Substitutions in a minibinder against the Coxiella burnetii ribonuclease P protein component

Target, the protein component of C. burnetii ribonuclease P: MEKGFSVGWRIRTTAEFRRIYAARQRIIGRYYLLYYRENEIKHSRLGVVASKRNVRKAVWRNRVRRVVKETFRIRKKDLPAFDIVVVAKASSVEADNKELYECINKLFTQLERQSKRSSSV

Starting binder, 65 residues: QEEEEEDELEMRRLRMAFEALLQDYRRLVRNPKSGEDPKIIRELAEVLAELAKMLKEAEEEAEQQ

Modelled complex:
């Protein structure tokens, strides 16, 4: 069924985004907000939301999306089978790449831990 | 032009995230037995304000076009 990385690994449709948001499972980071939902396709998928209107919105948007996509590509085989939506927060405009990578890596690590131990005290 | 259509889709997805988070926030405020700490409710409110600001700024930019 899956064609490879681009199709089988991406959240694409409005209905998919709605379903993931409706699961009410989120992790809040300084620069990113992460929503997730367990899926039935045995591997993780990613959608990135980075709507921005500044003078160089394409540059900022590409940067924050690239950070998330690259981190996902590296970690995807270790991530649980979740559909994941990452929303870039306005605060990410002020962050450098190192800060963005640190933030998203922390969120993915938290996601992995929640999958394995959902009631940690 | 393709990028502009993708920008409109991204705005729609951001608005959906805002609305979903708002519903989640309202639910948690009304039903504190859900197990969420007050700190998390405050964090949700802060994120909601941030998303609302992003949506307002994007709408203002679109109107200037």
């Amino acid at each position: 069924m899956e064609k490879g990385f681009s199709v089988g690994w991406r959240i694409r449709t409005t209905a998919e985004f709605r379903r993931i948001y409706a699961a009410r499972q989120r992790i809040i980071g300084r620069y990113y907000l992460l929503y997730y939902r367990e899926n039935e396709i045995k591997h993780s998928r990613l959608g990135v939301v980075a709507s921005k209107r500044n003078v160089r919105k394409a540059v900022w948007r590409n940067r924050v999306r690239r950070v998330v996509k690259e981190t996902f590509r590296i970690r995807k085989k270790d991530l649980p089978a979740f559909d994941i939506v990452v929303v870039a927060k306005a605060s990410s405009v002020e962050a450098d790449n190192k800060e963005l990578y640190e933030c998203i890596n922390k969120l993915f690590t938290q996601l992995e831990r929640q999958s394995k131990r959902s009631s940690s005290v | 032009q393709e990028e502009e259509e993708e920008d409109e889709l991204e705005m729609r997805r951001l608005r959906m995230a805002f609305e979903a988070l708002l519903q989640d926030y309202r639910r948690l405020v009304r039903n504190p037995k859900s197990g969420e700490d007050p700190k998390i409710i405050r964090e949700l409110a802060e994120v909601l304000a941030e998303l609302a600001k992003m949506l307002k700024e994007a709408e203002e930019e679109a109107e200037q076009q």

The site has a nonpolar middle, formed by target Phe17, Tyr21, Ile28 and Val49, bordered by basic residues including Arg24, Arg26, Lys52, Arg53, Arg61, Arg65 and Lys89. The binder lays two helices across it. Every structure here, and every gain or loss in binding, is computed rather than measured. Each mutant is made from and compared with the parent, the best design so far.

With R13V/L21Y/E36L/L44Q in place, the binder is predicted to fall far short of the parent. No reliable complex emerges. In the parent, Arg13 lies against target Phe17 and Val49, and Leu44 against target Arg26 and Ile28. A short valine and a polar glutamine may cover these patches poorly.

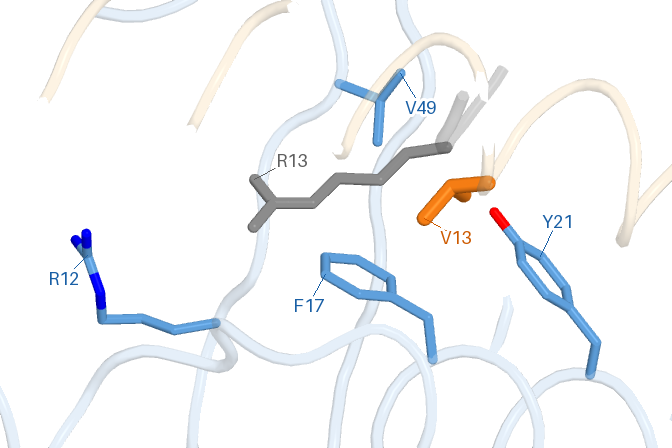
R13V, with the old side chain gray, the new one orange, and target Arg12, Phe17, Tyr21 and Val49 blue. Throughout, dashed lines are the polar contacts of just the one model drawn; the text goes by what most predictions agree on, which may be fewer bonds.

The L44W/E50R/E57D mutant is predicted to bind much less tightly than the parent. Its placement is uncertain. Binder Glu50 normally rests on target Lys89 and Ala90, where arginine could meet repulsion, while aspartate may be too short to keep the salt bridge from binder Glu57 to target Arg53.

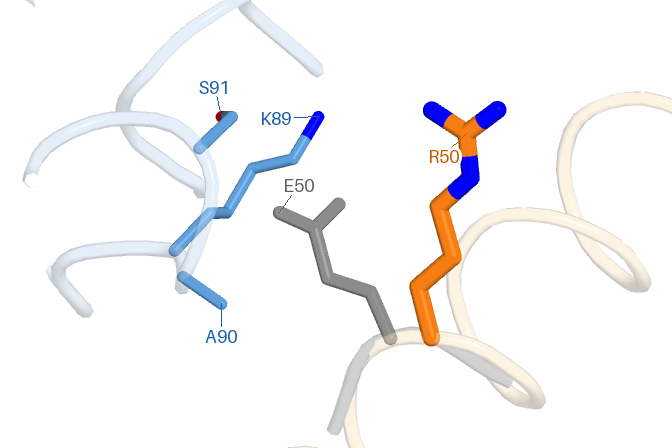
E50R overlaid on the parent's pose, beside target Lys89, Ala90 and Ser91.

The next change is E6Y/L21Y/D24I/V47T, and the modelled hold on the target is far looser. The mutant finds no convincing pose. It gives up the acids that pair with target arginines, Glu6 with Arg61 and Arg65, and Asp24 with Arg26, which is plausibly costly on so basic a surface.

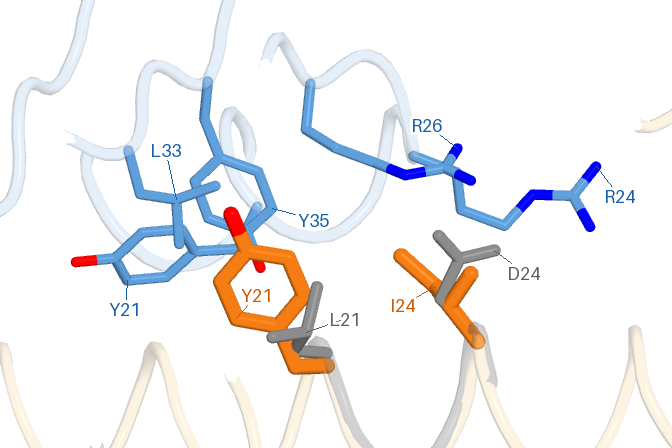
L21Y/D24I overlaid on the parent's pose, near target Arg24, Arg26, Leu33 and Tyr35.

In the D7N/E61Y mutant, predicted recognition of the target is far better. Binder position 7 trades a salt bridge with target Arg61 for packing against Lys52. Where Glu61 met only target Arg53, the new tyrosine spans Lys52, Arg53, Asn54 and Val55. A broad ring probably suits this loop, though neither substitution is tested alone. This mutant becomes the parent.

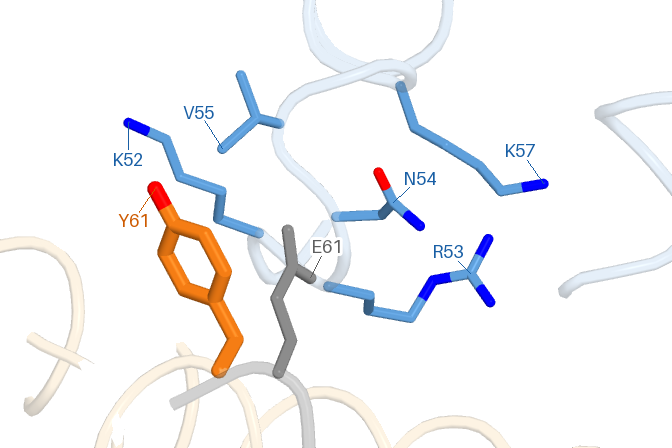
E61Y with target Lys52, Arg53, Asn54 and Val55.

Mutant E3D/E57L/Y61F is classed as strongly reducing predicted affinity. No dependable structure shows why. The parent's Glu3 and Glu57 form salt bridges with target Lys52 and Arg53, respectively. Shortening one acid, removing the other and deleting the tyrosine hydroxyl may together unsettle the grip on this loop.

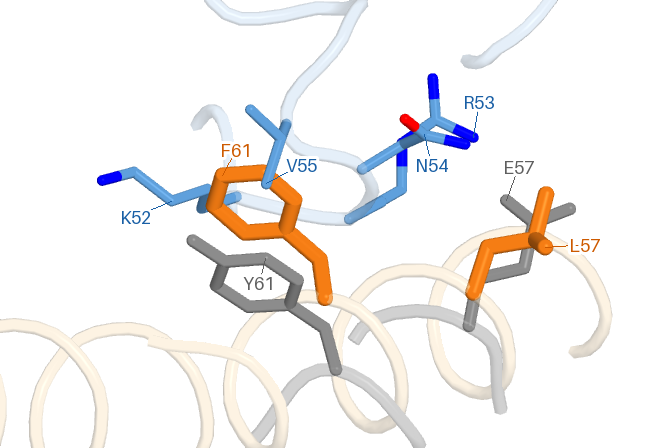
E57L/Y61F overlaid on the parent's pose, along target Lys52 to Val55.

With A17T/D24G/M54R in place, the binder is expected to underperform the parent badly. Its pose is unresolved. Threonine may crowd target Tyr21, glycine removes the salt bridge to target Arg26 and tends to weaken helices, and arginine brings positive charge to where methionine lay against target Arg53 and Lys89.

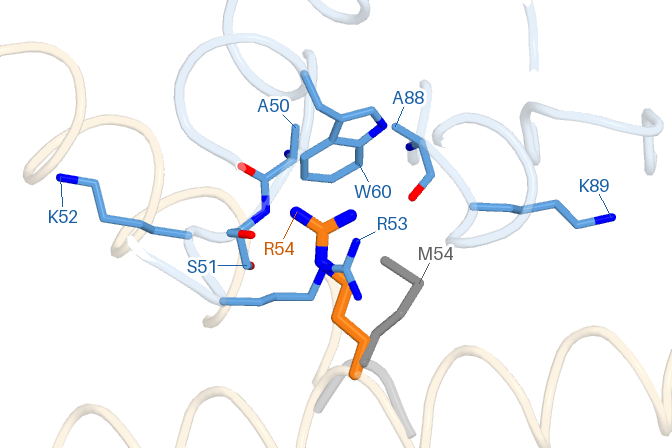
M54R overlaid on the parent's pose, among target Lys52, Arg53, Ala88 and Lys89.

The complex with the E10Q/V47T mutant is computed to be much weaker than the parent's. The new contacts cannot be trusted. In the parent, Glu10 pairs with target Arg61 and Arg65, and Val47 touches target Ile28. Threonine puts a hydroxyl into that nonpolar contact, but its effect cannot be separated here from the lost charge.

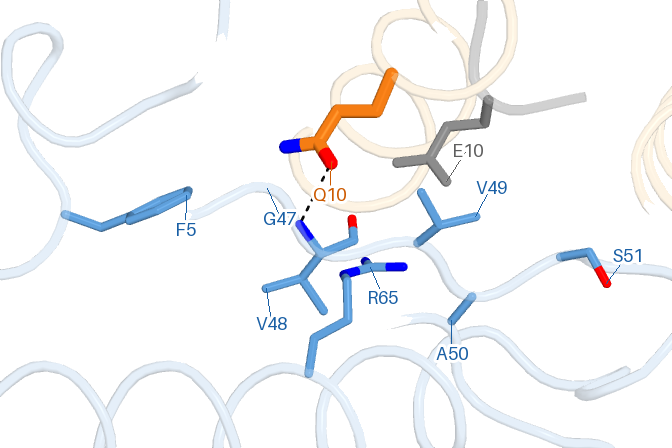
E10Q with target Val48, Val49, Ala50, Ser51 and Arg65.

The change L14M/E57Y leaves the predicted hold far looser. Methionine reaches target Val49 and Ser51, which leucine only grazed. Tyrosine still lies against target Arg53 but cannot form a salt bridge. The binder also loses hydrogen bonds from its backbone to target Ser51 and Tyr35, and its Val47 shifts from target Ile28 to Lys89. These losses appear to outweigh the added packing.

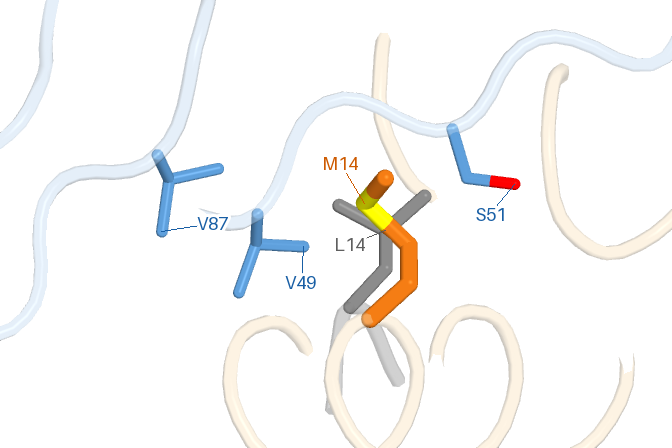
L14M with target Val49, Ser51 and Val87.

In the E3M/A17G/D24E/R27Y mutant, modelled recognition is much poorer. No clear binding mode is found. Methionine cannot replace the salt bridge from Glu3 to target Lys52, and glycine removes the methyl group resting on target Tyr21, possibly loosening the first helix as well.

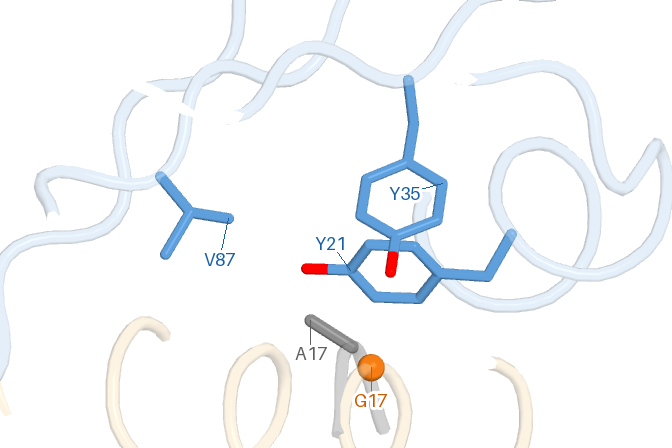
A17G overlaid on the parent's pose, near target Tyr21, Tyr35 and Val87.

Mutant N7L/L9N/A20T/D24E is predicted to be strongly affinity-reducing. It cannot be placed with confidence. Binder Ala20 sits against target Tyr21, where a branched threonine may not fit, and lengthening Asp24 could misalign its salt bridge to target Arg26 despite keeping the charge.

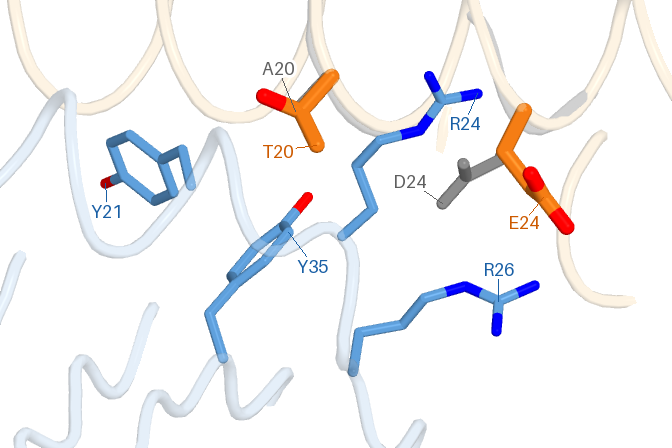
A20T/D24E overlaid on the parent's pose, near target Tyr21, Arg24 and Arg26.

With E4R/E10Q/R13L in place, the binder is predicted to outperform the parent. Gln10 gives up the salt bridges to target Arg61 and Arg65 but hydrogen bonds to the backbone of Val48 as well as Ala50. An amide can donate hydrogen bonds, which a carboxylate cannot. Leu13 loses arginine's bond to the target Arg12 backbone and keeps the packing on Phe17 and Val49, while binder Arg4 makes no lasting contact. The earlier E10Q/V47T loss may therefore reflect the threonine, or a dependence of Gln10 on its neighbours. All three substitutions carry forward.

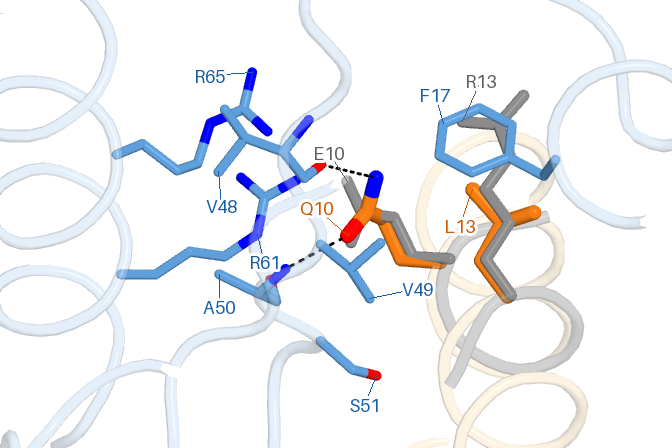
E10Q/R13L with target Phe17, Val48, Val49, Ala50, Arg61 and Arg65.

The L13F/L44M/E50Q/M54Q mutant is predicted to bind more tightly than the parent. Phe13 keeps target Phe17 and Val49 and extends to Thr13 and Thr14. Gln54 retains methionine's packing and adds hydrogen bonds to the target backbone at Ala88 and Ala90. Gln50 loses a salt bridge to target Lys89 but keeps its bonds to Ala90 and Ser91, and Met44 rests on target Arg26 as leucine did. Elsewhere, hydrogen bonds form to target Thr14 and Ser51, while binder Ala17 loses its bond to target Tyr35 and binder Tyr61 leaves target Val55. The larger ring and the new backbone bonds are plausible sources of the gain. This mutant is the new parent.

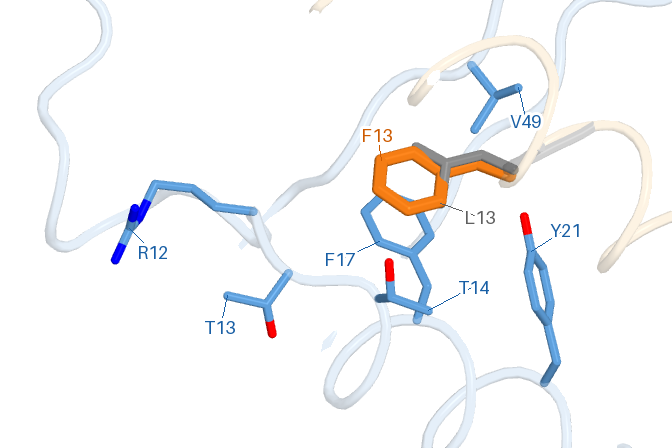
L13F with target Thr13, Thr14, Phe17, Tyr21 and Val49.

For the change L9M/R27E, the computed hold is looser. Met9 only brushes the target, as leucine did. Glu27 turns a like-charge approach to target Arg24 into a salt bridge, which looks favorable, so the contacts do not explain the result.

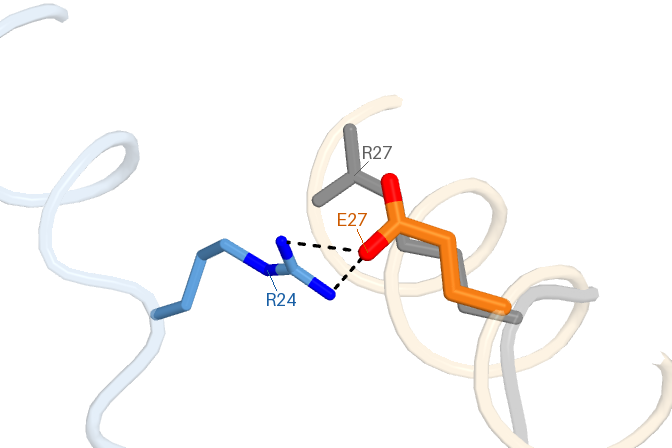
R27E beside target Arg24.

In the Q10R/M16Q/L51F mutant, recognition is expected to be far poorer. There is no trustworthy pose. Arginine replaces the amide that bonds to the target backbone and brings positive charge near target Arg61 and Arg65. Glutamine may also be too polar to stand in for Met16, which lies across target Thr14, Phe17, Arg18 and Tyr21.

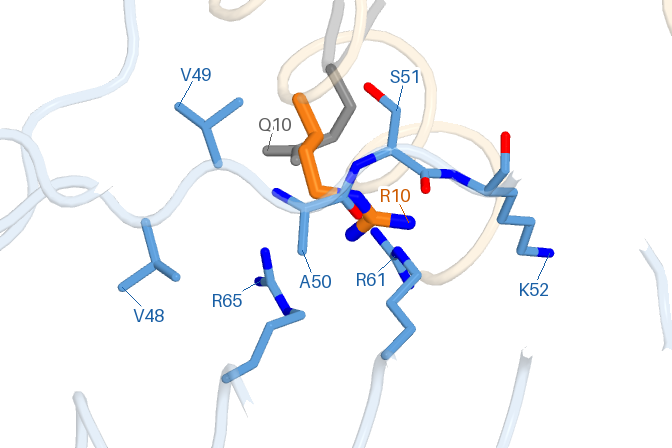
Q10R overlaid on the parent's pose, near target Val48, Ala50, Ser51, Arg61 and Arg65.

Mutant N7I/R12K/M16K/Q50R is classed as sharply lowering predicted affinity. Its position on the target is undefined. Lys16 would put a charge against target Phe17 and Tyr21, close to Arg18, and binder Arg50 would face target Lys89. The hydrogen bond from binder Arg12 to target Thr14 may also be lost.

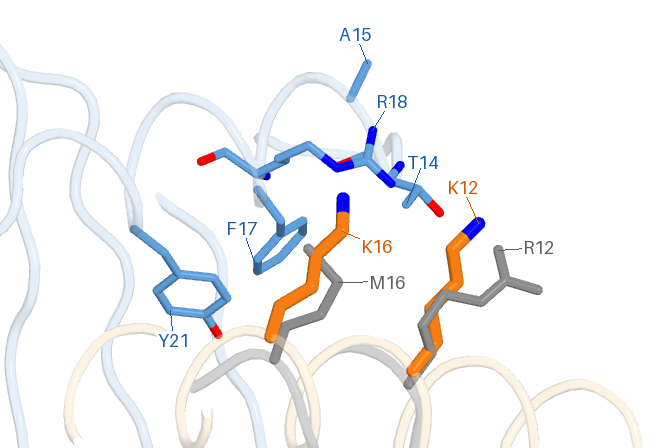
R12K/M16K overlaid on the parent's pose, near target Thr14, Phe17, Arg18 and Tyr21.

With L9T/V47I/E57L/A58L in place, the binder is predicted to trail the parent by a wide margin. No settled complex is obtained. Leu57 cannot form the salt bridge to target Arg53, and the larger side chains at binder positions 47 and 58 may crowd target Ile28 and the loop around Lys52.

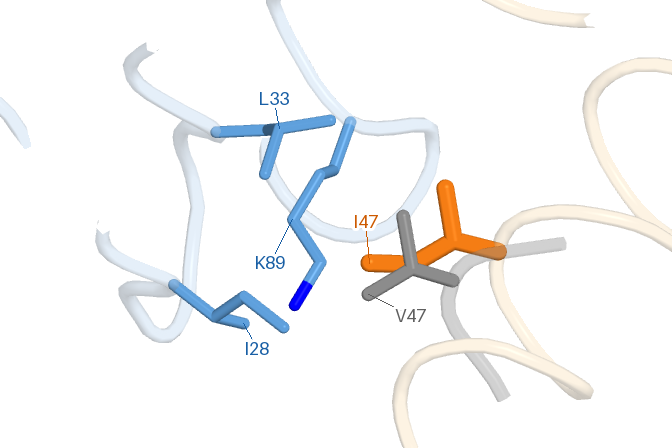
V47I with target Ile28, Leu33 and Lys89.

The best design overall carries E4R/D7N/E10Q/R13F/L44M/E50Q/M54Q/E61Y. Its interface is modelled with confidence, and it is predicted to bind far better than the starting binder.

Final binder: QEEREENELQMRFLRMAFEALLQDYRRLVRNPKSGEDPKIIREMAEVLAQLAKQLKEAEEYAEQQ

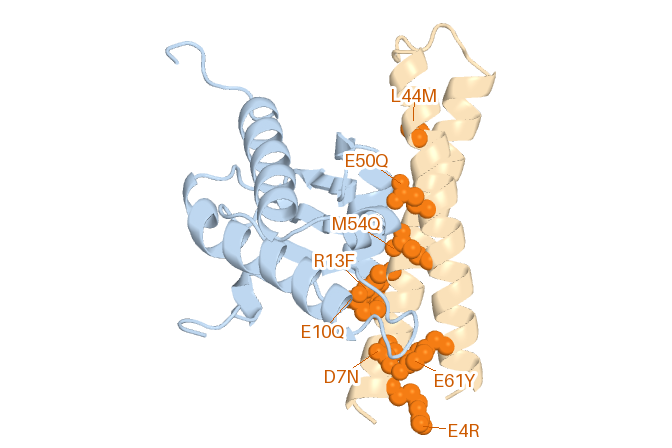
The final complex, with the target pale blue, the binder pale orange and side chains that differ from the start as orange spheres.

The predictions favor a binder that covers the target's nonpolar middle and hydrogen bonds to its exposed backbone, although substitutions always come in groups, so single-position preferences are inferences. Binder Phe13 and Met16 supply large nonpolar side chains around target Phe17, small Ala17 and Ala20 fit against target Tyr21, and Val47 meets target Ile28. Glutamines at binder positions 10, 50 and 54 engage the target backbone around Ala50 and Ala90, while Asn7 and Tyr61 cover the target loop at Lys52.

The favored designs also keep acids at the edges, notably binder Asp24 against target Arg26 and binder Glu57 against target Arg53. Every mutant that alters either is predicted to bind much more weakly, though an extra salt bridge is no guarantee of a gain. The predictions argue against positive charge at binder positions 10, 16, 50 and 54, against replacing the alanines facing target Tyr21, and against a larger or more polar side chain at binder position 47.